# Reshaping a helical minibinder against a glutamine cyclotransferase

We start with a 65-residue minibinder that lays two helices against a glutamine cyclotransferase from Natrialbaceae, or possibly one domain of it.

The target: MPDLSIEDNKLTSDSNEITFDYEIEDVIECDSVIVVRLGIPPDEAHNRNVVGIDKTGARRWTIPESPLGSVEDNPYMGLSLRDGELWVGDWRGWTHRVDPETGELFEREFRK

The starting design: GPSEEEIREFLERSRRNVAFFVERQLALLVKRGEAKTPEEKLAALEALVAEGLAQFAKNAEELMQ

Modelled complex:
Amino acid sequence: MPDLSIEDNKLTSDSNEITFDYEIEDVIECDSVIVVRLGIPPDEAHNRNVVGIDKTGARRWTIPESPLGSVEDNPYMGLSLRDGELWVGDWRGWTHRVDPETGELFEREFRK
Amino acid sequence: GPSEEEIREFLERSRRNVAFFVERQLALLVKRGEAKTPEEKLAALEALVAEGLAQFAKNAEELMQ
Repeated sequence: MPDLSIEDNKLTSDSNEITFDYEIEDVIECDSVIVVRLGIPPDEAHNRNVVGIDKTGARRWTIPESPLGSVEDNPYMGLSLRDGELWVGDWRGWTHRVDPETGELFEREFRK
Repeated sequence: GPSEEEIREFLERSRRNVAFFVERQLALLVKRGEAKTPEEKLAALEALVAEGLAQFAKNAEELMQ
């Protein structure tokens, strides 16, 4: 059985090893992709910090910037599965549902 | 209205969110040279805290709906 292993900025799956430019803070394995949220240093502006990796290790998508966050620095700070649904969160308290196949955001709600 | 547990979870998330915002924005301003003296850094910090609290207030209104 393939297992995911995380070491700082490295993700290992089935004899594949993927190295990111930033520390890995969250990983969620979906049916066809592995979703990785990267921790962006506080003095660095980089808002598209969630990526979808297919099972071969190739990057399938990079998340778009939050549609509600028009400020220069608003990386995603949360990644979760809720009833099989993939969600990302921002500092403003809004969460957005993510299509794991494309990385596109298509629903949002205030997280209670 | 929200339960006592929902309020506690909201407050915990809000504290983390505001701290996240303030820390990141201040670090960026300092790196970009937009706040250099201690007085400028304090003013920036004060403004960022005010912005974070304004967002918290908006979120609190949303929670109560």

Every structure and outcome here is a model's prediction, and none has been checked by experiment.

On the binder's first helix, Arg24 hydrogen-bonds to the target's backbone at Ile40, Pro41 and Glu44 and forms a salt bridge with its Asp73. The binder's Ala27, Leu28 and Lys31 lie along the target's loop from Pro42 to Ala45, while Asn17, Phe20 and Phe21 cover the target's Pro75, Met77 and Trp91. From the second helix, Gln55, Asn59 and Glu62 reach the target's Trp91, Arg92 and Phe110.

We compare each mutant with the template, meaning the best design so far.

## N17L+R24Y

Predicted binding after N17L+R24Y deteriorates sharply, and the model finds no reliable pose. Leucine cannot make Asn17's hydrogen bond to the backbone of the target's Trp91. Tyrosine lacks the charge and the spread of donors with which Arg24 holds the target's Asp73 and loop backbone. Either loss could be responsible, so we keep the starting design.

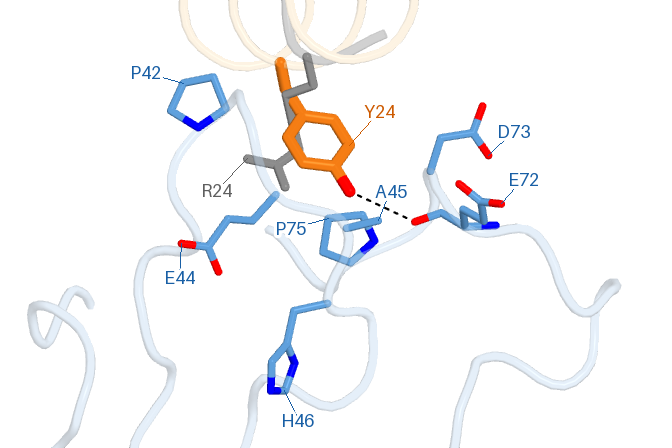
R24Y beside the target's Pro42, Glu44, Asp73 and Pro75, with the old side chain gray, the new one orange and target residues blue. Each close-up shows one of several predicted models, with close polar atoms joined by dashes; the text follows the consensus of the predictions, so the two can differ.

## F21L+L28F+Q55H

The F21L+L28F+Q55H variant is predicted to bind worse, and its placement is uncertain. It shrinks the side chain on the target's Trp91, puts a ring where Leu28 fits against the target's Asp43 to Ala45, and replaces the glutamine that hydrogen-bonds to the target's Arg92. We cannot separate these effects.

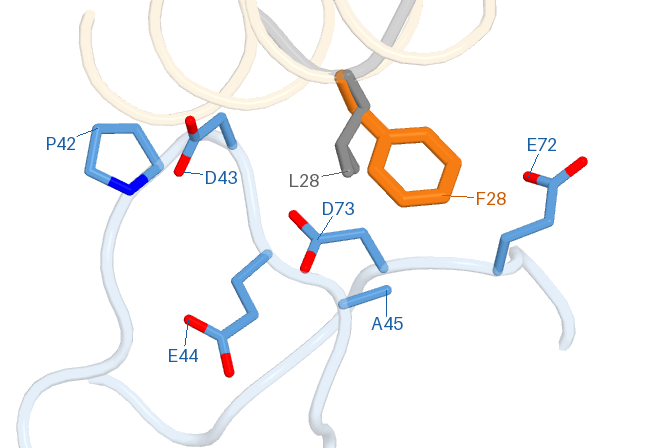
L28F, laid onto the earlier design's pose, near the target's Asp43, Glu44, Ala45 and Asp73.

## A27F

For A27F, computed binding is lower, with no dependable pose. This is a single change, so the cost belongs to position 27. Alanine's methyl group rests against the target's Pro42 and Asp43, and a phenyl ring probably needs more room than that loop leaves.

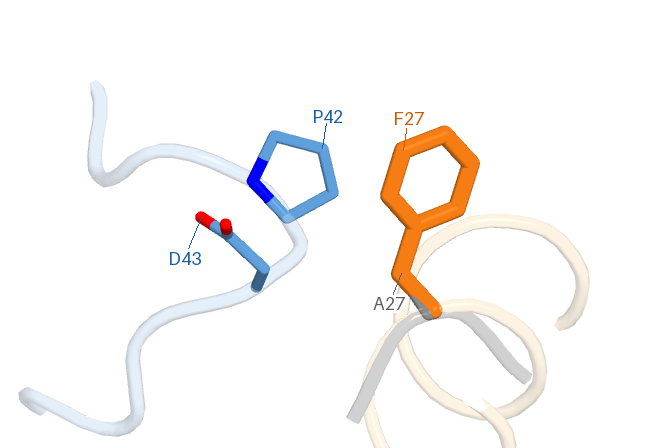
A27F beside the target's Pro42 and Asp43.

## F21W+K31H

With F21W+K31H in place, the binder is predicted to underperform the template and has no convincing pose. Tryptophan may be too bulky where Phe21 meets the target's Trp91. Histidine, shorter than lysine and mostly neutral, may also be a poorer partner for the target's Asp43.

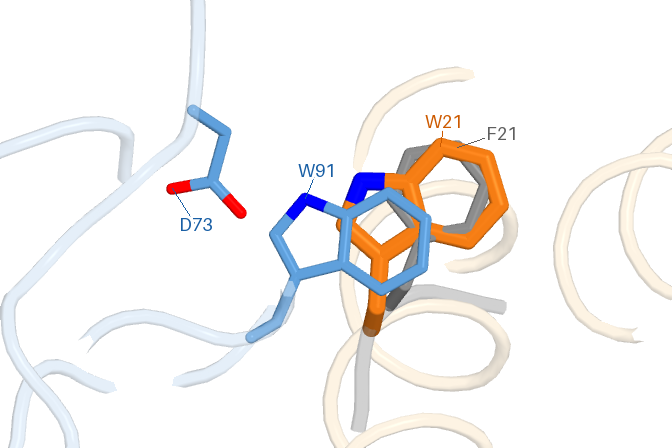
F21W near the target's Asp73 and Trp91.

## Q55E+N59D

The Q55E+N59D variant's affinity is estimated to be lower than the template's, and its position is unresolved. Acids might seem attractive beside the target's Arg92, but the binder's Asn59 hydrogen-bonds to that residue's backbone, and aspartate has no side-chain donor to offer. That is a plausible cost, although Gln55 changes too.

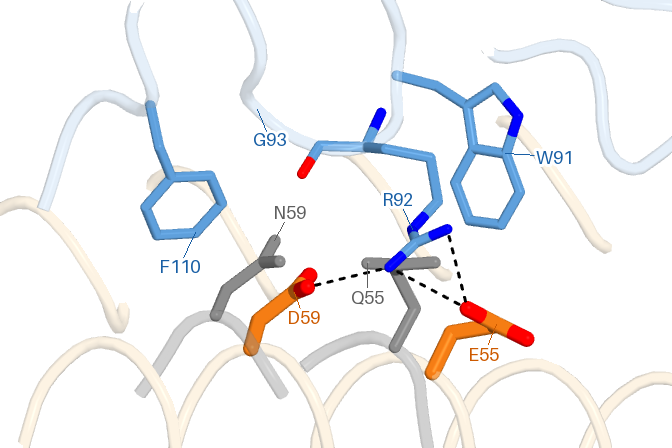
Q55E+N59D near the target's Trp91, Arg92 and Phe110.

## R13G+R16Q

Following R13G+R16Q, the binder is expected to hold the target about as tightly as the template does. Glycine gives up Arg13's packing on the target's Arg111 and its hydrogen bond to the backbone of the target's Lys112, but it also removes a positive charge from beside Arg111. Those effects may cancel. Position 16 only grazes the target's Met77 either way, and the template stays.

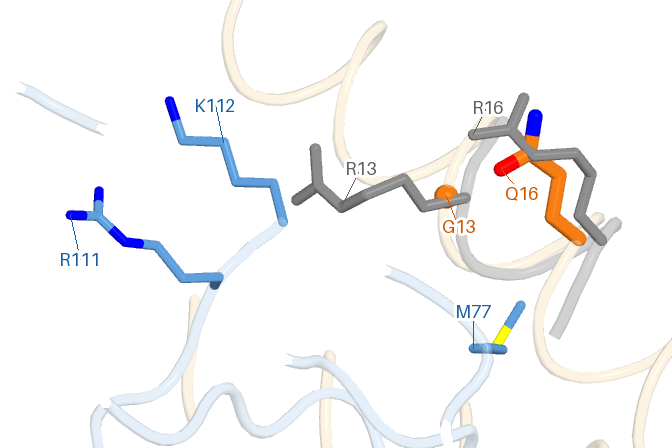
R13G+R16Q with the target's Met77, Arg111 and Lys112.

## L63F

Modelled binding after L63F improves. Leu63, near the end of the second helix, hardly reaches the target's Lys112, whereas phenylalanine packs against it. Lysine has a long hydrocarbon stem, and the larger ring probably gains by covering some of it. This mutant becomes our template.

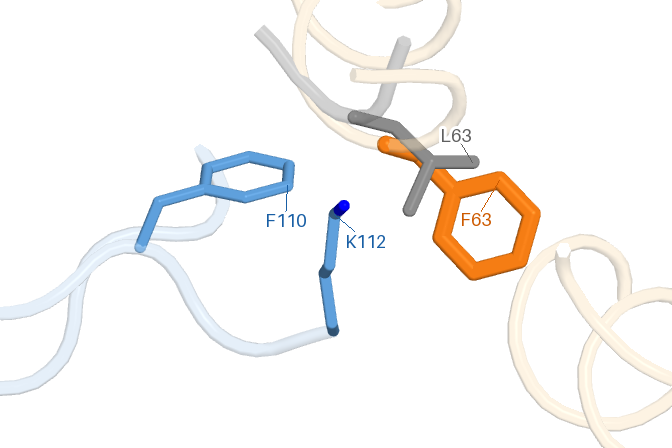
L63F beside the target's Phe110 and Lys112.

## R32K+Q55W

The R32K+Q55W variant is predicted to bind far worse and cannot be placed reliably. The binder's Arg32 has no lasting target contact here, and lysine keeps its charge. Suspicion therefore falls on the bulky tryptophan, which may not fit where Gln55 lies against the target's Trp91 and Arg92.

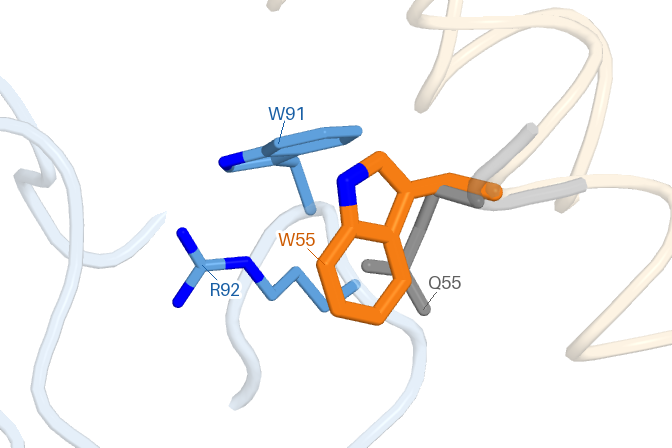
Q55W beside the target's Trp91 and Arg92.

## F20W+R32Y

For F20W+R32Y, predicted binding is much lower, and no clear pose emerges. Phe20 sits on the target's Pro75 and Met77, a nonpolar patch that may be too tight for tryptophan's double ring. The change at the binder's position 32 removes no steady contact, but we cannot rule it out.

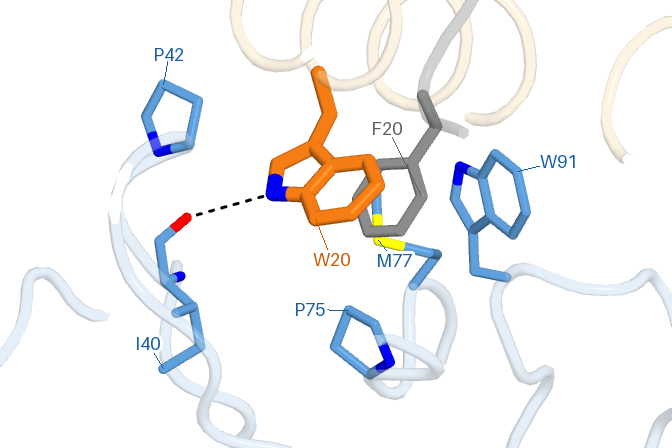
F20W among the target's Ile40, Pro42, Pro75, Met77 and Trp91.

## Q25V+R32I

With Q25V+R32I in place, the binder falls far behind the template in the prediction, and its pose is doubtful. Valine cannot reproduce Gln25's hydrogen bond to the backbone of the target's Asp73. Both new residues also branch close to the main chain, which tends to disfavor a helix.

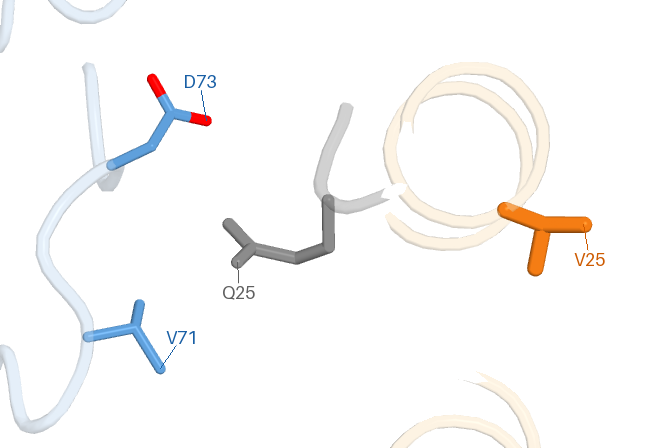
Q25V, laid onto the earlier design's pose, near the target's Val71 and Asp73.

## F10M+E23M

The F10M+E23M variant's affinity is estimated to be below the template's, without a trustworthy pose. The binder's Phe10 only brushes the target's Phe110, and its Glu23 packs on the target's Pro42. Methionine looks reasonable beside either, so these contacts do not explain the result.

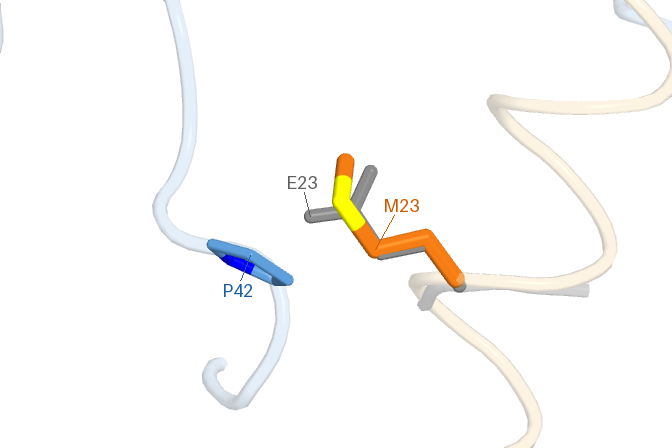
E23M beside the target's Pro42.

## E23L+F63D

Following E23L+F63D, the binder is expected to bind less tightly, and the model is unsure where it sits. Aspartate offers the target's Lys112 an opposite charge but removes the ring that packs there, which may be a poor trade. Replacing Glu23 beside the target's Pro42 could also contribute.

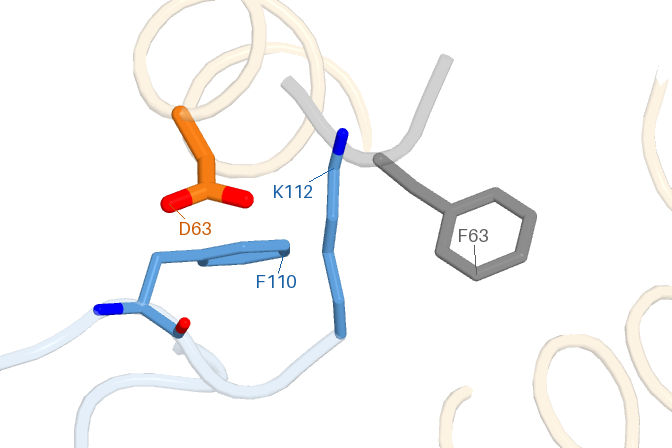
F63D, laid onto the earlier design's pose, near the target's Phe110 and Lys112.

## L29K+E62L

Predicted binding after L29K+E62L improves. The binder's position 29 makes no steady target contact before or after. Position 62 packs on the target's Phe110 in both designs, but now presents a nonpolar side chain to that ring in place of an acid. This better match is the likelier explanation, and we carry both changes forward.

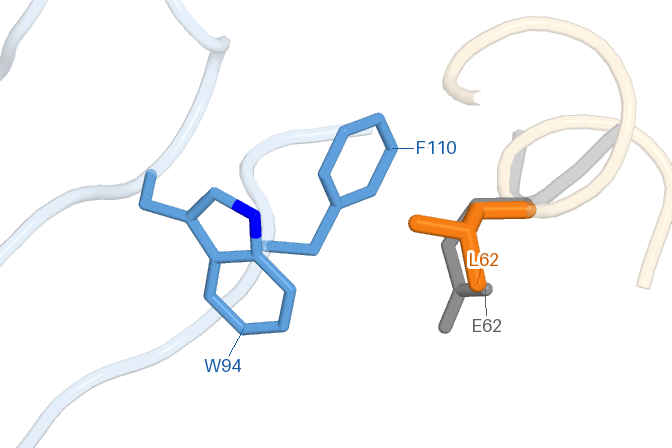
E62L beside the target's Trp94 and Phe110.

## N17Q+Q55E

The N17Q+Q55E variant is predicted to bind about as well as the template. Gln17 still packs on the target's Met77 and Trp91 but loses asparagine's hydrogen bond to the Trp91 backbone. Meanwhile Glu55 keeps its packing and adds a salt bridge to the target's Arg92. The gain may offset the loss, and we adopt neither change.

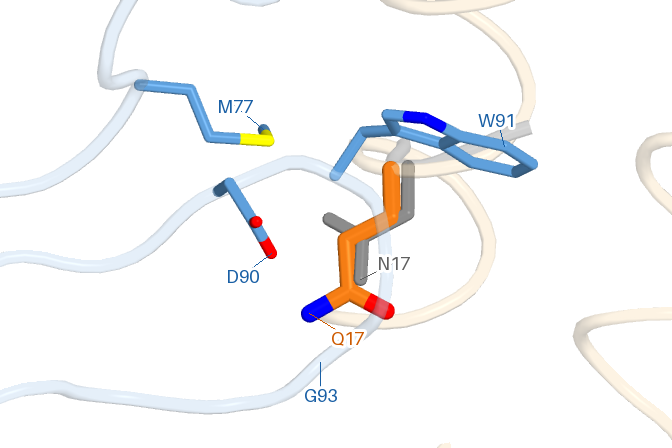
N17Q near the target's Met77, Asp90, Trp91 and Gly93.

## R13E+R16E+E51K

For R13E+R16E+E51K, computed binding is higher. The binder's Arg13 places like charge beside the target's Arg111, and glutamate turns that into a salt bridge. The binder's Phe10 and Phe63 now pack on Arg111 too, with Phe63 leaving the target's Lys112.

Position 16 still only skims the target's Met77, and position 51 has no steady contact either way. The charge reversal at 13 is thus the most plausible source of the gain, though it is not isolated. All three changes enter the template.

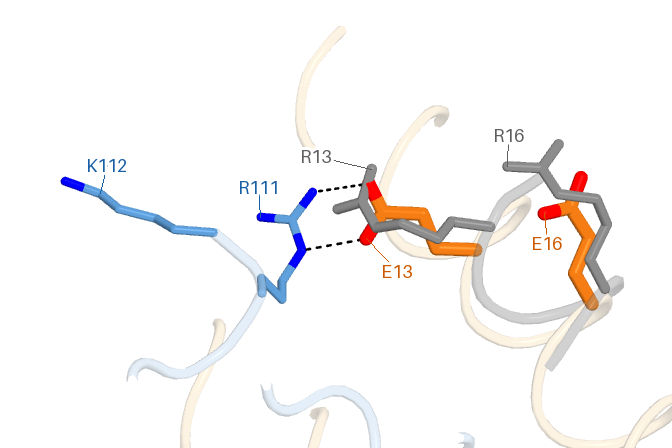
R13E+R16E with the target's Arg111 and Lys112.

## Q55E+F63Y

With Q55E+F63Y in place, the binder is predicted to underperform the template by a wide margin. This time Glu55 forms no salt bridge: it keeps the target's Trp91 but loses Gln55's packing and hydrogen bond with the target's Arg92. Tyr63 only brushes the target's Phe110 and Arg111, where phenylalanine packs on Arg111. Since Q55E appeared earlier in a neutral pair, either the tyrosine or the altered surroundings probably matter.

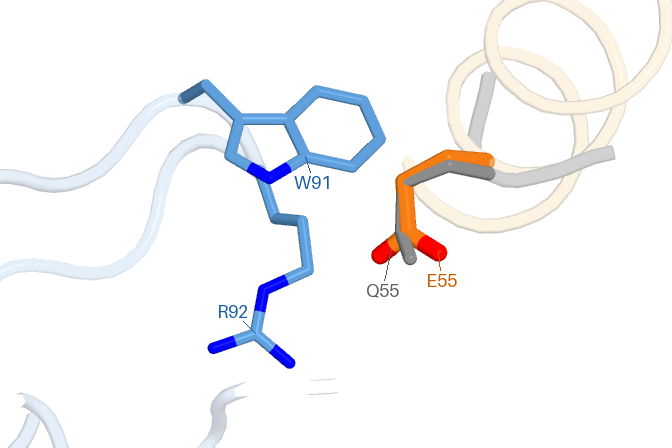
Q55E beside the target's Trp91 and Arg92.

## E16R+F20R+K51R

The E16R+F20R+K51R variant's affinity is estimated to be far below the template's, and no pose is secure. The binder's positions 16 and 51 have little or no target contact here. The likeliest cause is F20R, which exchanges a ring for a charged group over the target's nonpolar Pro75 and Met77.

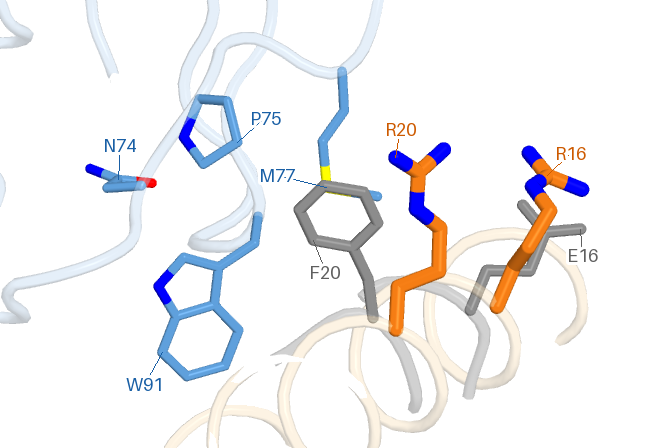
F20R+E16R near the target's Asn74, Pro75, Met77 and Trp91.

## L28F+K31R

Following L28F+K31R, the binder is expected to bind much less tightly, with its placement in doubt. Leu28 nestles among the target's Asp43, Glu44, Ala45 and Asp73, and a ring may crowd them, as the earlier mutant containing L28F also suggests. Arginine keeps Lys31's charge but may not reproduce its salt bridge and backbone hydrogen bond with the target's Asp43.

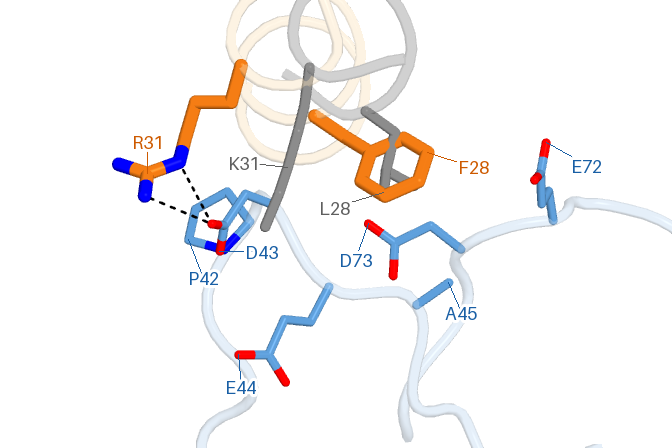
L28F+K31R near the target's Asp43, Glu44, Ala45 and Asp73.

## F21M+R32A

Modelled binding after F21M+R32A improves. Methionine keeps Phe21's contact with the target's Trp91, and the binder's Lys51 now packs there too. Perhaps a slim, flexible chain suits this spot better than the phenylalanine, leucine or tryptophan we have seen. Alanine gives up a salt bridge that Arg32 makes with the target's Asp73 in this template, so the contacts explain the gain only partly. We keep both changes.

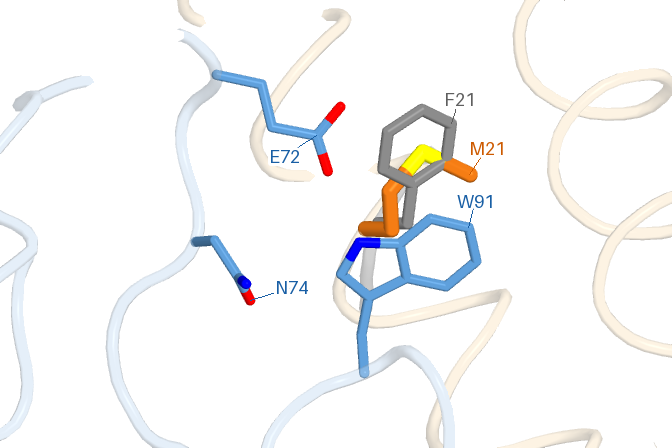
F21M near the target's Glu72, Asn74 and Trp91.

## The resulting design

That mutant is the best overall. It carries R13E+R16E+F21M+L29K+R32A+E51K+E62L+L63F and is predicted to bind far better than the starting design, with a well-defined interface.

Its sequence: GPSEEEIREFLEESRENVAFMVERQLALKVKAGEAKTPEEKLAALEALVAKGLAQFAKNAELFMQ

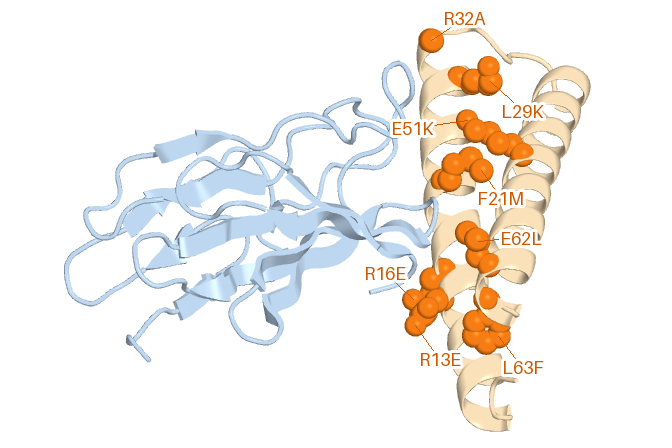
The whole final complex, with the target pale blue, the binder pale orange and side chains that differ from the start as orange spheres.

## What this target wants from a binder

At the target's acidic loops, the predictions favor keeping the binder's Arg24 for Asp73 and the nearby backbone, Gln25 for the Asp73 backbone, and Lys31 for Asp43. Between them, the binder needs a small residue at 27 and appears best served by leucine at 28.

Over the target's Pro75, Met77 and Trp91, they favor phenylalanine at binder position 20 and flexible methionine at 21. The amides of Asn17, Gln55 and Asn59 supply hydrogen bonds around the target's Trp91 and Arg92. The binder's Lys51 ends up pairing with the target's Glu72, though it also sits near the like charge of Arg92.

Toward the end of the target chain, they favor an acid at binder position 13 facing Arg111, phenylalanines at 10 and 63 packing on that arginine, and leucine at 62 against Trp94 and Phe110.

The models argue against a ring at binder position 27 and, less directly, against phenylalanine at 28, tryptophan at 20, 21 or 55, a charge at 20, and aspartate or tyrosine at 63. Only A27F and L63F are tested alone, so the other preferences remain inferences from combined changes and modelled contacts.